The target was the glycine cleavage system H protein from Apibacter.

Target sequence: MNIPSELLYSSKHIWIKIEGVTAHIGITDYAQKQLGDIIYVDINCIGGKLKIDEVFGTLEAIKTVSDLFMPINGKVLELNQELENLPTLVNTDPYGKGWIIKIELQDTTIDHLFNAEKYKELVN

Starting minibinder (93 residues): SSAEADRIVERLKELLKELRRKNPKAREIYAKVEEARRAGDEDAEVKLIAEEMRLLSSQSPEAKELRRREARIIKEQGLTVKDVYLELAQPLD

Structure prediction before any mutation:
């Protein structure tokens, strides 16, 4: 199971890569393994300011629909347009080409997030 | 409800049929859906109809809204995405 050391993680299995005043967000390798092949990604909040634990979209996998919960306060700048035609990028490259949204950070509150070691303990 | 879910699926099937009349790519995808169904390959059938549904949603705000409503019903009623997509793949009566 891949858990990159340079990322932050939420208890809802969302990874965050902070890059100055912006961040990329996706689901972890653990989450994509639990869901299986993703067949649809629905993001409906472009331009919106979202708070921690607000739903920013949904994933449809073969078995179920899963909500995507915002891991940090942020304004949604863009979605990954490649997921429209290739939603399985979330499965094959969750930390790279499978990113889901890019956000602008609204504050510096990150104390609730896990580093890779803490996240490894959560998912065992 | 069950009745709402059925009406949404029926409307989505109508929109897919309309798409196939005007869009050669949609017809090509659906031909592969039919082949997968004849072969009994449900996983391929679901992935292919999902591809056609993504094409529909990219061109139809109505379809996109109906998919959101259907996703809510799937979660609330404990249905499976696979079963809903297999129904979408079947022709209209």
């Amino acid at each position: 199971m891949n858990i990159p050391s340079e990322l932050l993680y939420s208890s809802k299995h969302i990874w965050i890569k902070i890059e100055g005043v912006t961040a990329h967000i996706g689901i972890t390798d653990y989450a994509q393994k639990q869901l299986g092949d993703i067949i649809y990604v629905d993001i409906n909040c472009i331009g919106g300011k979202l708070k921690i634990d607000e739903v920013f979209g949904t994933l449809e996998a073969i078995k179920t629909v899963s909500d995507l919960f915002m891991p940090i306060n942020g304004k949604v700048l863009e979605l990954n347009q490649e997921l429209e035609n290739l939603p399985t990028l979330v499965n094959t490259d969750p930390y790279g080409k499978g990113w889901i949204i890019k956000i602008e950070l609204q504050d510096t509150t990150i104390d609730h997030l896990f580093n890779a070691e803490k996240y490894k303990e959560l998912v065992n | 409800s069950s009745a709402e879910a059925d009406r949404i699926v029926e409307r989505l099937k109508e929109l897919l049929k309309e798409l196939r009349r005007k869009n050669p790519k949609a017809r090509e995808i659906y031909a592969k859906v039919e082949e997968a169904r004849r072969a009994g390959d449900e996983d391929a059938e679901v992935k292919l109809i999902a591809e056609e549904m993504r094409l529909l949603s990219s061109q139809s705000p109505e379809a996109k809204e109906l998919r959101r409503r259907e996703a809510r019903i799937i979660k609330e009623q404990g249905l499976t995405v696979k079963d809903v997509y297999l129904e979408l793949a079947q022709p209209l009566d």

All structures and effects on binding were predicted computationally, and none was measured.

In trial 1, the binder mutation K47Y was predicted to improve binding over the starting design. K47, in helix 3, had formed a salt bridge with target D37. The tyrosine hydrogen-bonded to D37 instead and also lay against target I39 and I62, so covering these hydrophobic residues probably outweighed the lost charge pair. Elsewhere, binder S57 met target Y40, while binder V46 and R68 eased away from target I62 and D42, respectively. This design became the reference, the best so far and the basis for subsequent mutations.

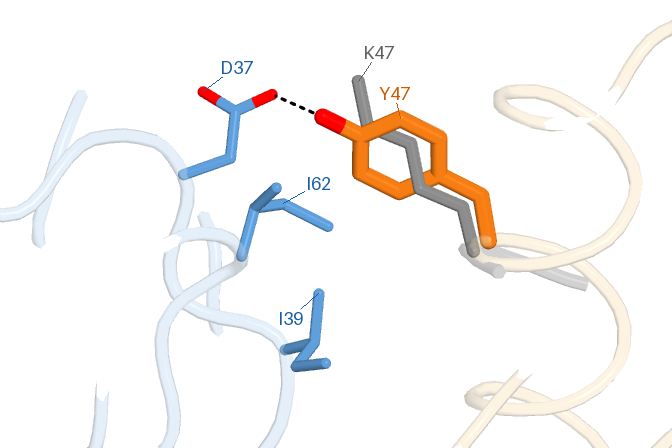
K47Y with target D37, I39 and I62, showing the old side chain in gray, the new one in orange and target residues in blue. Dashes in these pictures mark polar contacts in a single prediction; a bond that most other predictions lack is treated as absent in the text.

In trial 2, E51Q scored below the reference and was discarded. Neither side chain at this helix 3 position made a stable contact with the target, and the only new contact was closer packing of binder R68 against target D42. The contacts did not explain the decline.

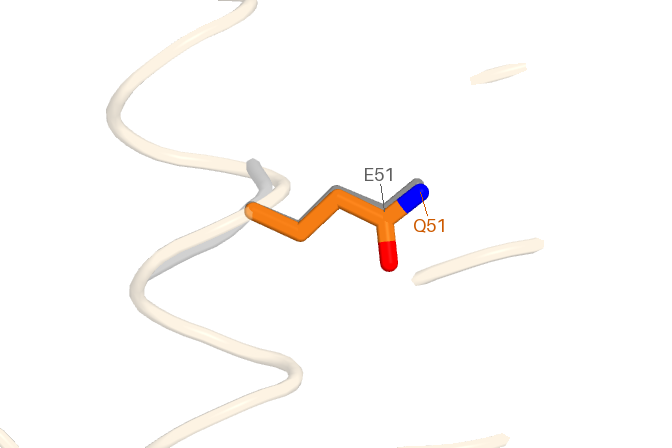
E51Q, with no target residue near enough to be drawn.

Trial 3 introduced S57W, which was predicted to impair binding strongly. Like the serine, the tryptophan rested on target Y40 from helix 3. Binder V46 regained target I62, and binder R67 formed a salt bridge with target D42. These shifts suggested that the bulky indole could be accommodated only by an unfavorable rearrangement. S57 was retained.

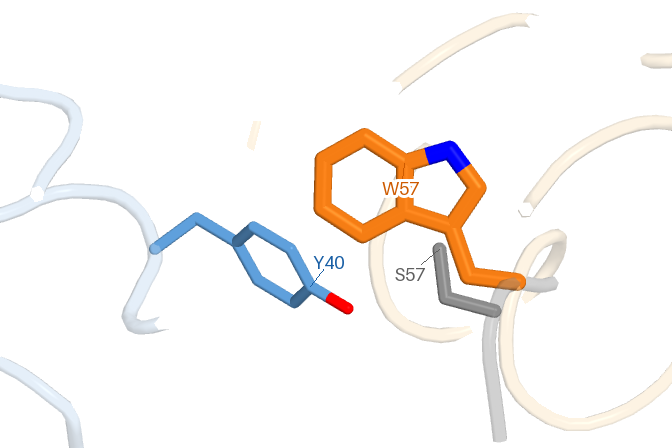
S57W beside target Y40.

Trial 4 combined E51Q, A71V and K82A and scored far below the reference. Q51 stayed off the target. In helix 4, V71 touched target E60 in addition to V65, while binder I74 lost its contact with V65. In helix 5, where K82 had only grazed target I62, A82 packed against it and formed a backbone hydrogen bond. The trial could not apportion the loss among the mutations, and none was kept.

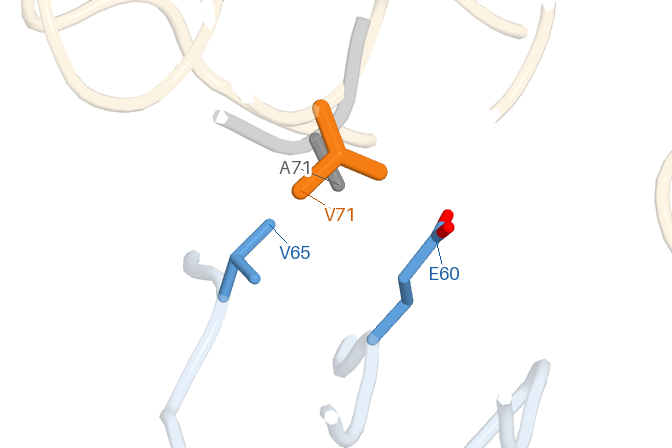
A71V with target E60 and V65.

In trial 5, A5L, Y47K and E51Q were together predicted to be deleterious. Binder positions 5, in helix 1, and 51 had no lasting target contact before or after. Restoring K47 recovered the salt bridge with target D37 but gave up I39 and I62, and binder E70 came near the like-charged target E60. A cost from losing the ring would agree with trial 1, although E51Q had also been unfavorable alone. The reference was unchanged.

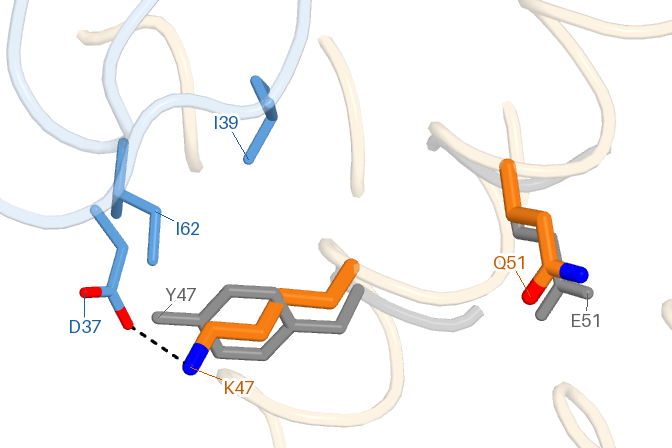
Y47K and E51Q, shown with target D37, I39 and I62.

Trial 6 tested K82E, which was predicted to be neutral and was not adopted. The marginal contact with target I62 became a hydrogen bond between backbones, and binder S58 reached target E84. Tolerance of a charge reversal suggested that the charge at binder position 82 mattered little.

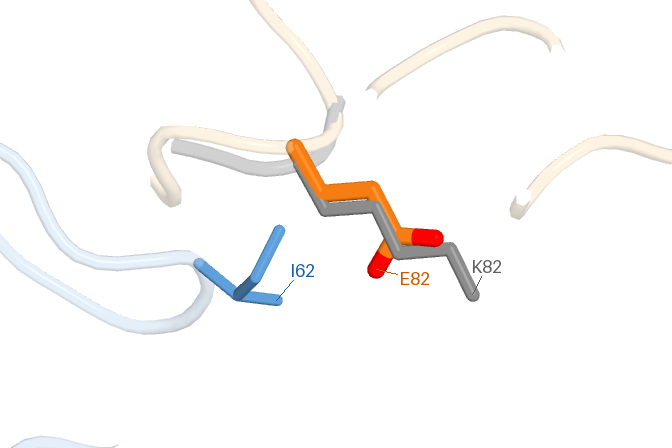
K82E next to target I62.

In trial 7, A71V alone scored far below the reference. The alanine had touched only target V65, whereas the valine also pressed against T58 and E60, and binder R68 packed closer to target D42. The additional contacts probably reflected crowding where helix 4 lay close to the target, and valine's lower helix propensity may have contributed. This mutation could have accounted for the result of trial 4. A71 was retained.

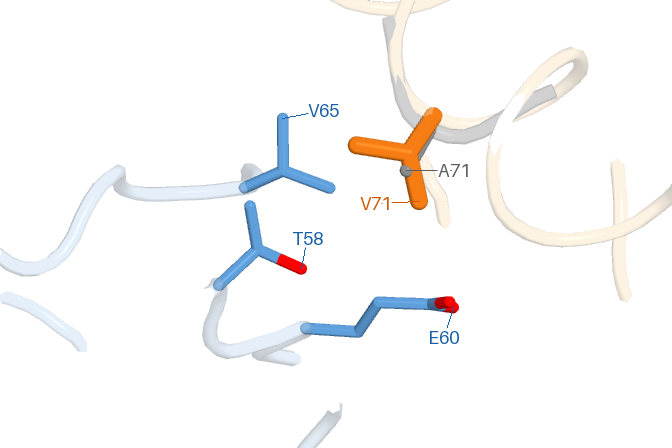
A71V among target T58, E60 and V65.

In trial 8, K75I scored level with the reference and was not carried forward. K75, in helix 4, had lain against target V65 and D67 and formed a salt bridge with the latter. Isoleucine preserved only the V65 contact, while binder S58 gained target E84. The salt bridge thus appeared dispensable, at least with an aliphatic side chain still covering V65.

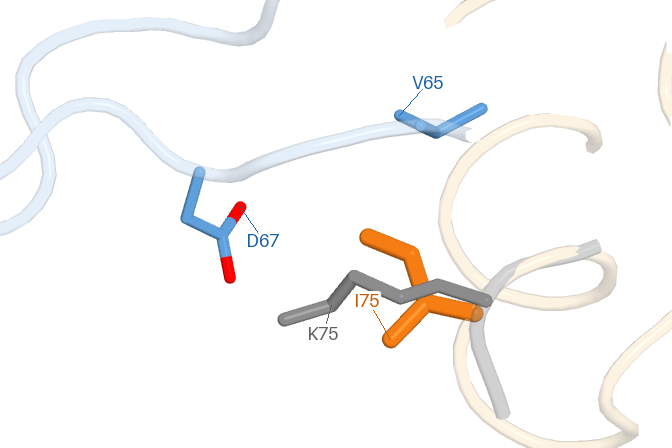
K75I with target V65 and D67.

Trial 9 brought together R54L, R67N and K82L, which were predicted to impair binding severely. From helix 3, R54 had hydrogen-bonded to the backbone of target I39 and E84. Leucine kept the contact with target P87 and added Y40, but its side chain could form no such bonds. In helix 4, N67 remained on target Y40 and bonded to E60, while L82 made packing and backbone contacts with target I62. Binder Y47 lost its hydrogen bond to target D37. Loss of the arginine's anchoring was a plausible cause, but was not isolated. The set was discarded.

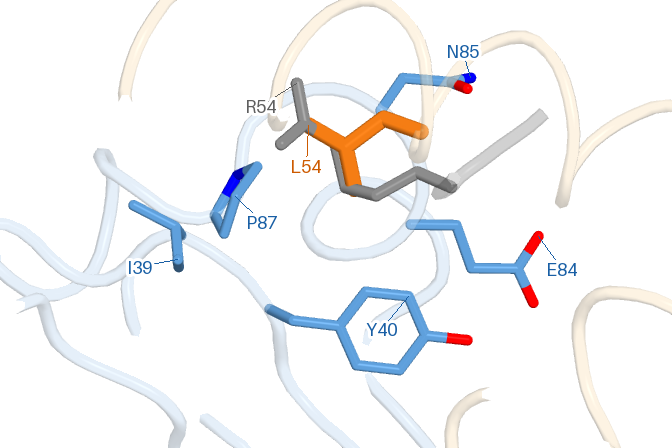
R54L with target I39, Y40, E84, N85 and P87.

In trial 10, R68I was predicted to be strongly deleterious. R68, in helix 4, had formed a salt bridge with target D42 and reached N44, whereas isoleucine merely set a nonpolar group against D42. Binder R67 gained a hydrogen bond to target Y40, but binder S57 left that ring and binder K75 lost its salt bridge with target D67. The long, positively charged arginine therefore seemed important, perhaps also for seating nearby contacts, and it was retained.

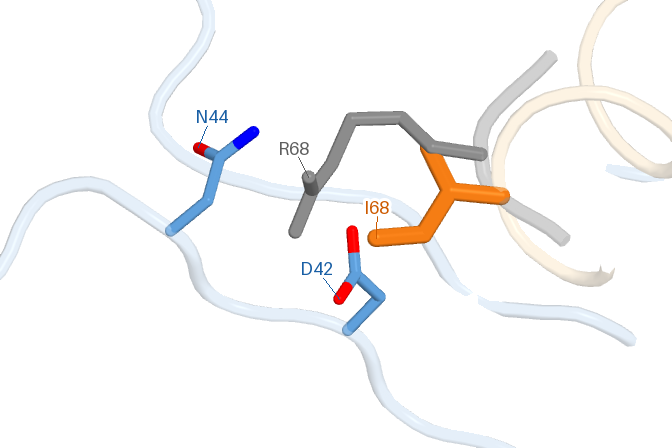
R68I with target D42 and N44.

Trial 11, comprising R67Y, I74T and K82V, scored far below the reference and was rejected. R67 had rested on target Y40, I74 on target V65, and K82 lightly on target I62. The mutant could not be placed reliably on the target, so there were no new contacts to interpret and no single mutation could be blamed.

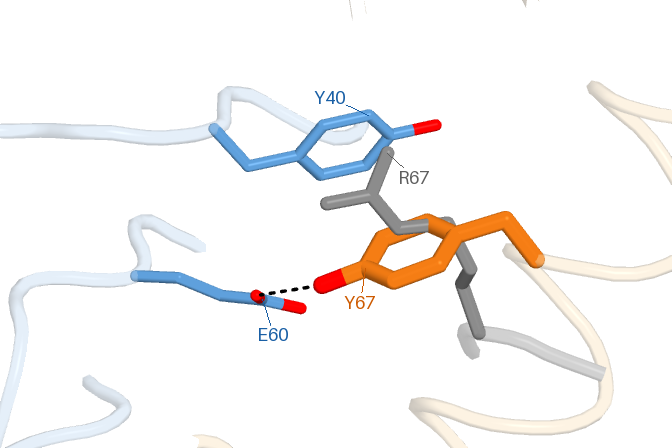
R67Y, shown with target Y40 and E60.

In trial 12, Y47H was predicted to leave binding essentially unchanged. Histidine preserved the hydrogen bond to target D37 and the packing against D37 and I62, but did not reach I39. This refined the reading of trial 1: a polar ring spanning D37 and I62 appeared sufficient without the I39 contact. Y47 stayed in the reference.

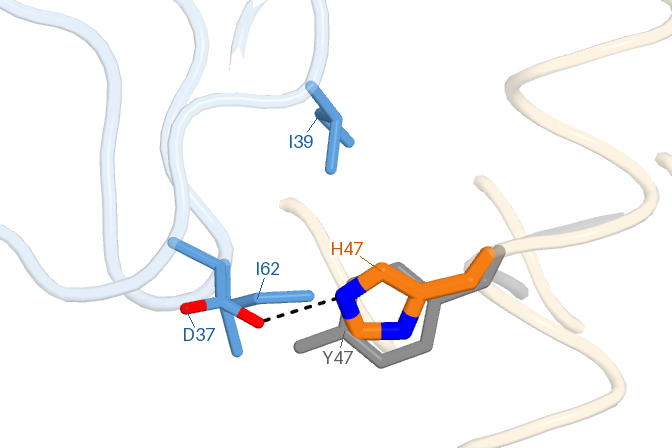
Y47H with target D37, I39 and I62.

In trial 13, V46I, R67N and R68H together scored below the reference and were not kept. I46, in helix 3, only brushed target I39 and I62, and N67 again contacted target Y40 and bonded to E60. H68 replaced the salt bridge to target D42 with a hydrogen bond and lost N44. That remaining polar contact might explain a milder decline than with R68I, although the accompanying mutations confounded the comparison.

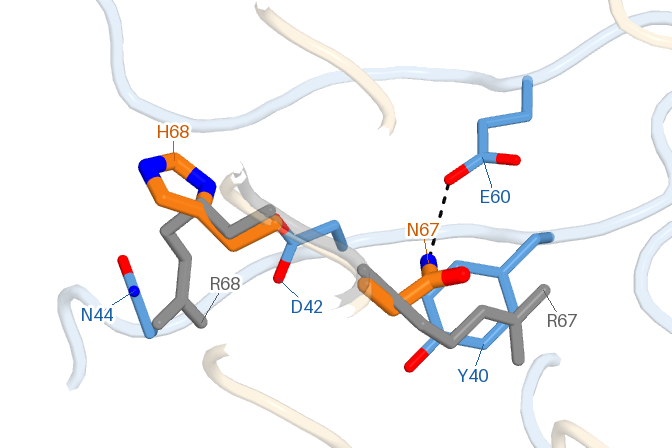
R67N and R68H with target Y40, D42, N44 and E60.

Trial 15 was preceded by trial 14, in which R54E, A71F and K75H were predicted to impair binding greatly. No dependable arrangement of the complex emerged, leaving only the old contacts as a guide. Glutamate could not donate the hydrogen bonds that R54 had made to the target backbone, phenylalanine was bulkier than the valine already disfavored at position 71, and histidine would probably pair less well with target D67. Their contributions could not be separated, and all were dropped.

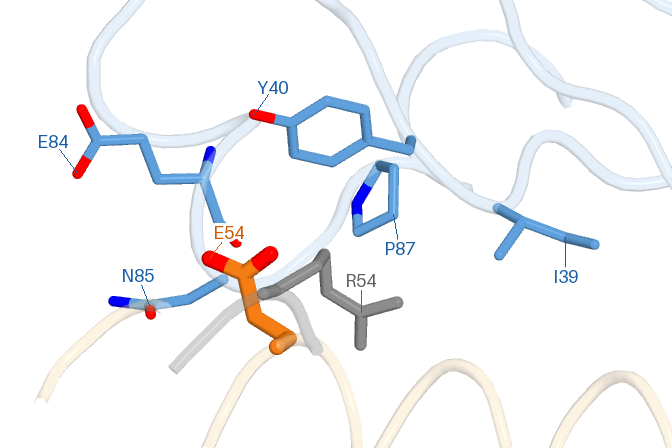
R54E, shown with target I39, Y40, E84, N85 and P87.

In trial 15, R67H, E70M and K82A were together predicted to be beneficial. H67 kept the arginine's contact with target Y40 and added packing and a hydrogen bond to E60. M70, also in helix 4, made no persistent contact, but may have relieved repulsion from the acidic target surface. A82 packed against target I62 and bonded to its backbone, binder V81 gained a backbone hydrogen bond with target K63, and binder S58 touched target E84. No mutation could be credited alone, particularly as A82 and a bond from position 67 to target E60 had each appeared in lower-scoring designs. All three entered the new reference.

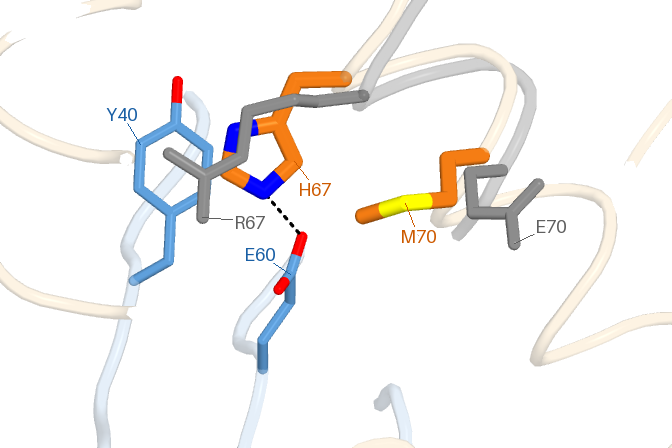
R67H and E70M with target Y40 and E60.

In trial 16, I74V scored on a par with the new reference. Both side chains rested on target V65, suggesting that the smaller branched hydrophobe was adequate there. I74 was retained.

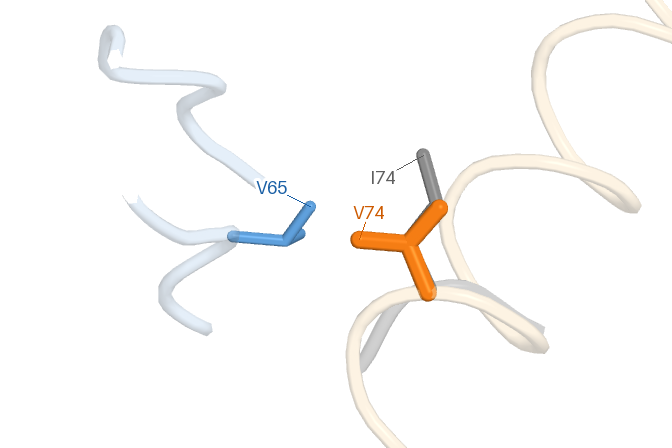
I74V beside target V65.

Trial 17 combined S1G, Y47K and A71R and scored far below the reference. The binder's N-terminal residue remained free of stable target contacts. K47 formed a salt bridge with target D37 and touched I62, but lost I39. Where A71 had contacted only target E60 and V65, R71 also reached Y40, hydrogen-bonded to T58 and formed salt bridges with D42 and E60. However, binder S58, K75 and V81 lost contact with target E84, D67 and A61, respectively. Displacement by a large residue at position 71 would agree with trial 7, although Y47K probably contributed too. The mutations were discarded.

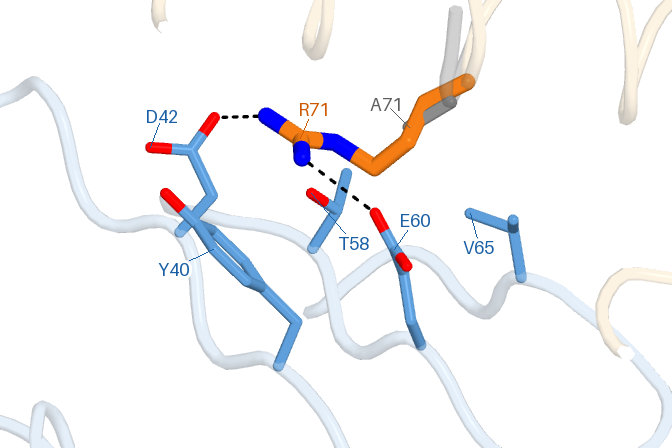
A71R with target Y40, D42, T58, E60 and V65.

The best design overall came from trial 15. It carried K47Y, R67H, E70M and K82A, scored far above the starting design and had a confidently predicted interface.

Final sequence: SSAEADRIVERLKELLKELRRKNPKAREIYAKVEEARRAGDEDAEVYLIAEEMRLLSSQSPEAKELHRRMARIIKEQGLTVADVYLELAQPLD

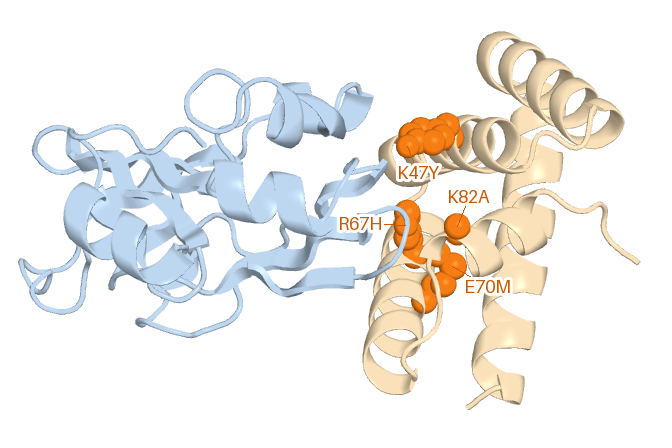
The final complex, with the target in pale blue, the binder in pale orange and side chains differing from the start as orange spheres.

Overall, the predictions favored a binder whose helices 3 to 5 covered target I39, Y40, I62 and V65 while offering polar partners to D37, D42 and E60. In helix 3, they favored a hydrogen-bonding ring, tyrosine or histidine, at position 47 and a small residue at 57. R54 appeared to anchor the target backbone, though it was never mutated alone. In helix 4, they favored alanine at 71 and arginine at 68, opposite target D42, and accepted isoleucine or valine at 74 and lysine or isoleucine at 75. H67, M70 and A82 were favored as a set. In helix 5, V81 and A82 paired with the target backbone, and Y85, which was not varied, engaged target I39 and E60. The predictions argued against added bulk at binder positions 57 and 71, even when it brought more contacts, and against lysine at 47, glutamine at 51 and replacement of R68 or, less certainly, R54.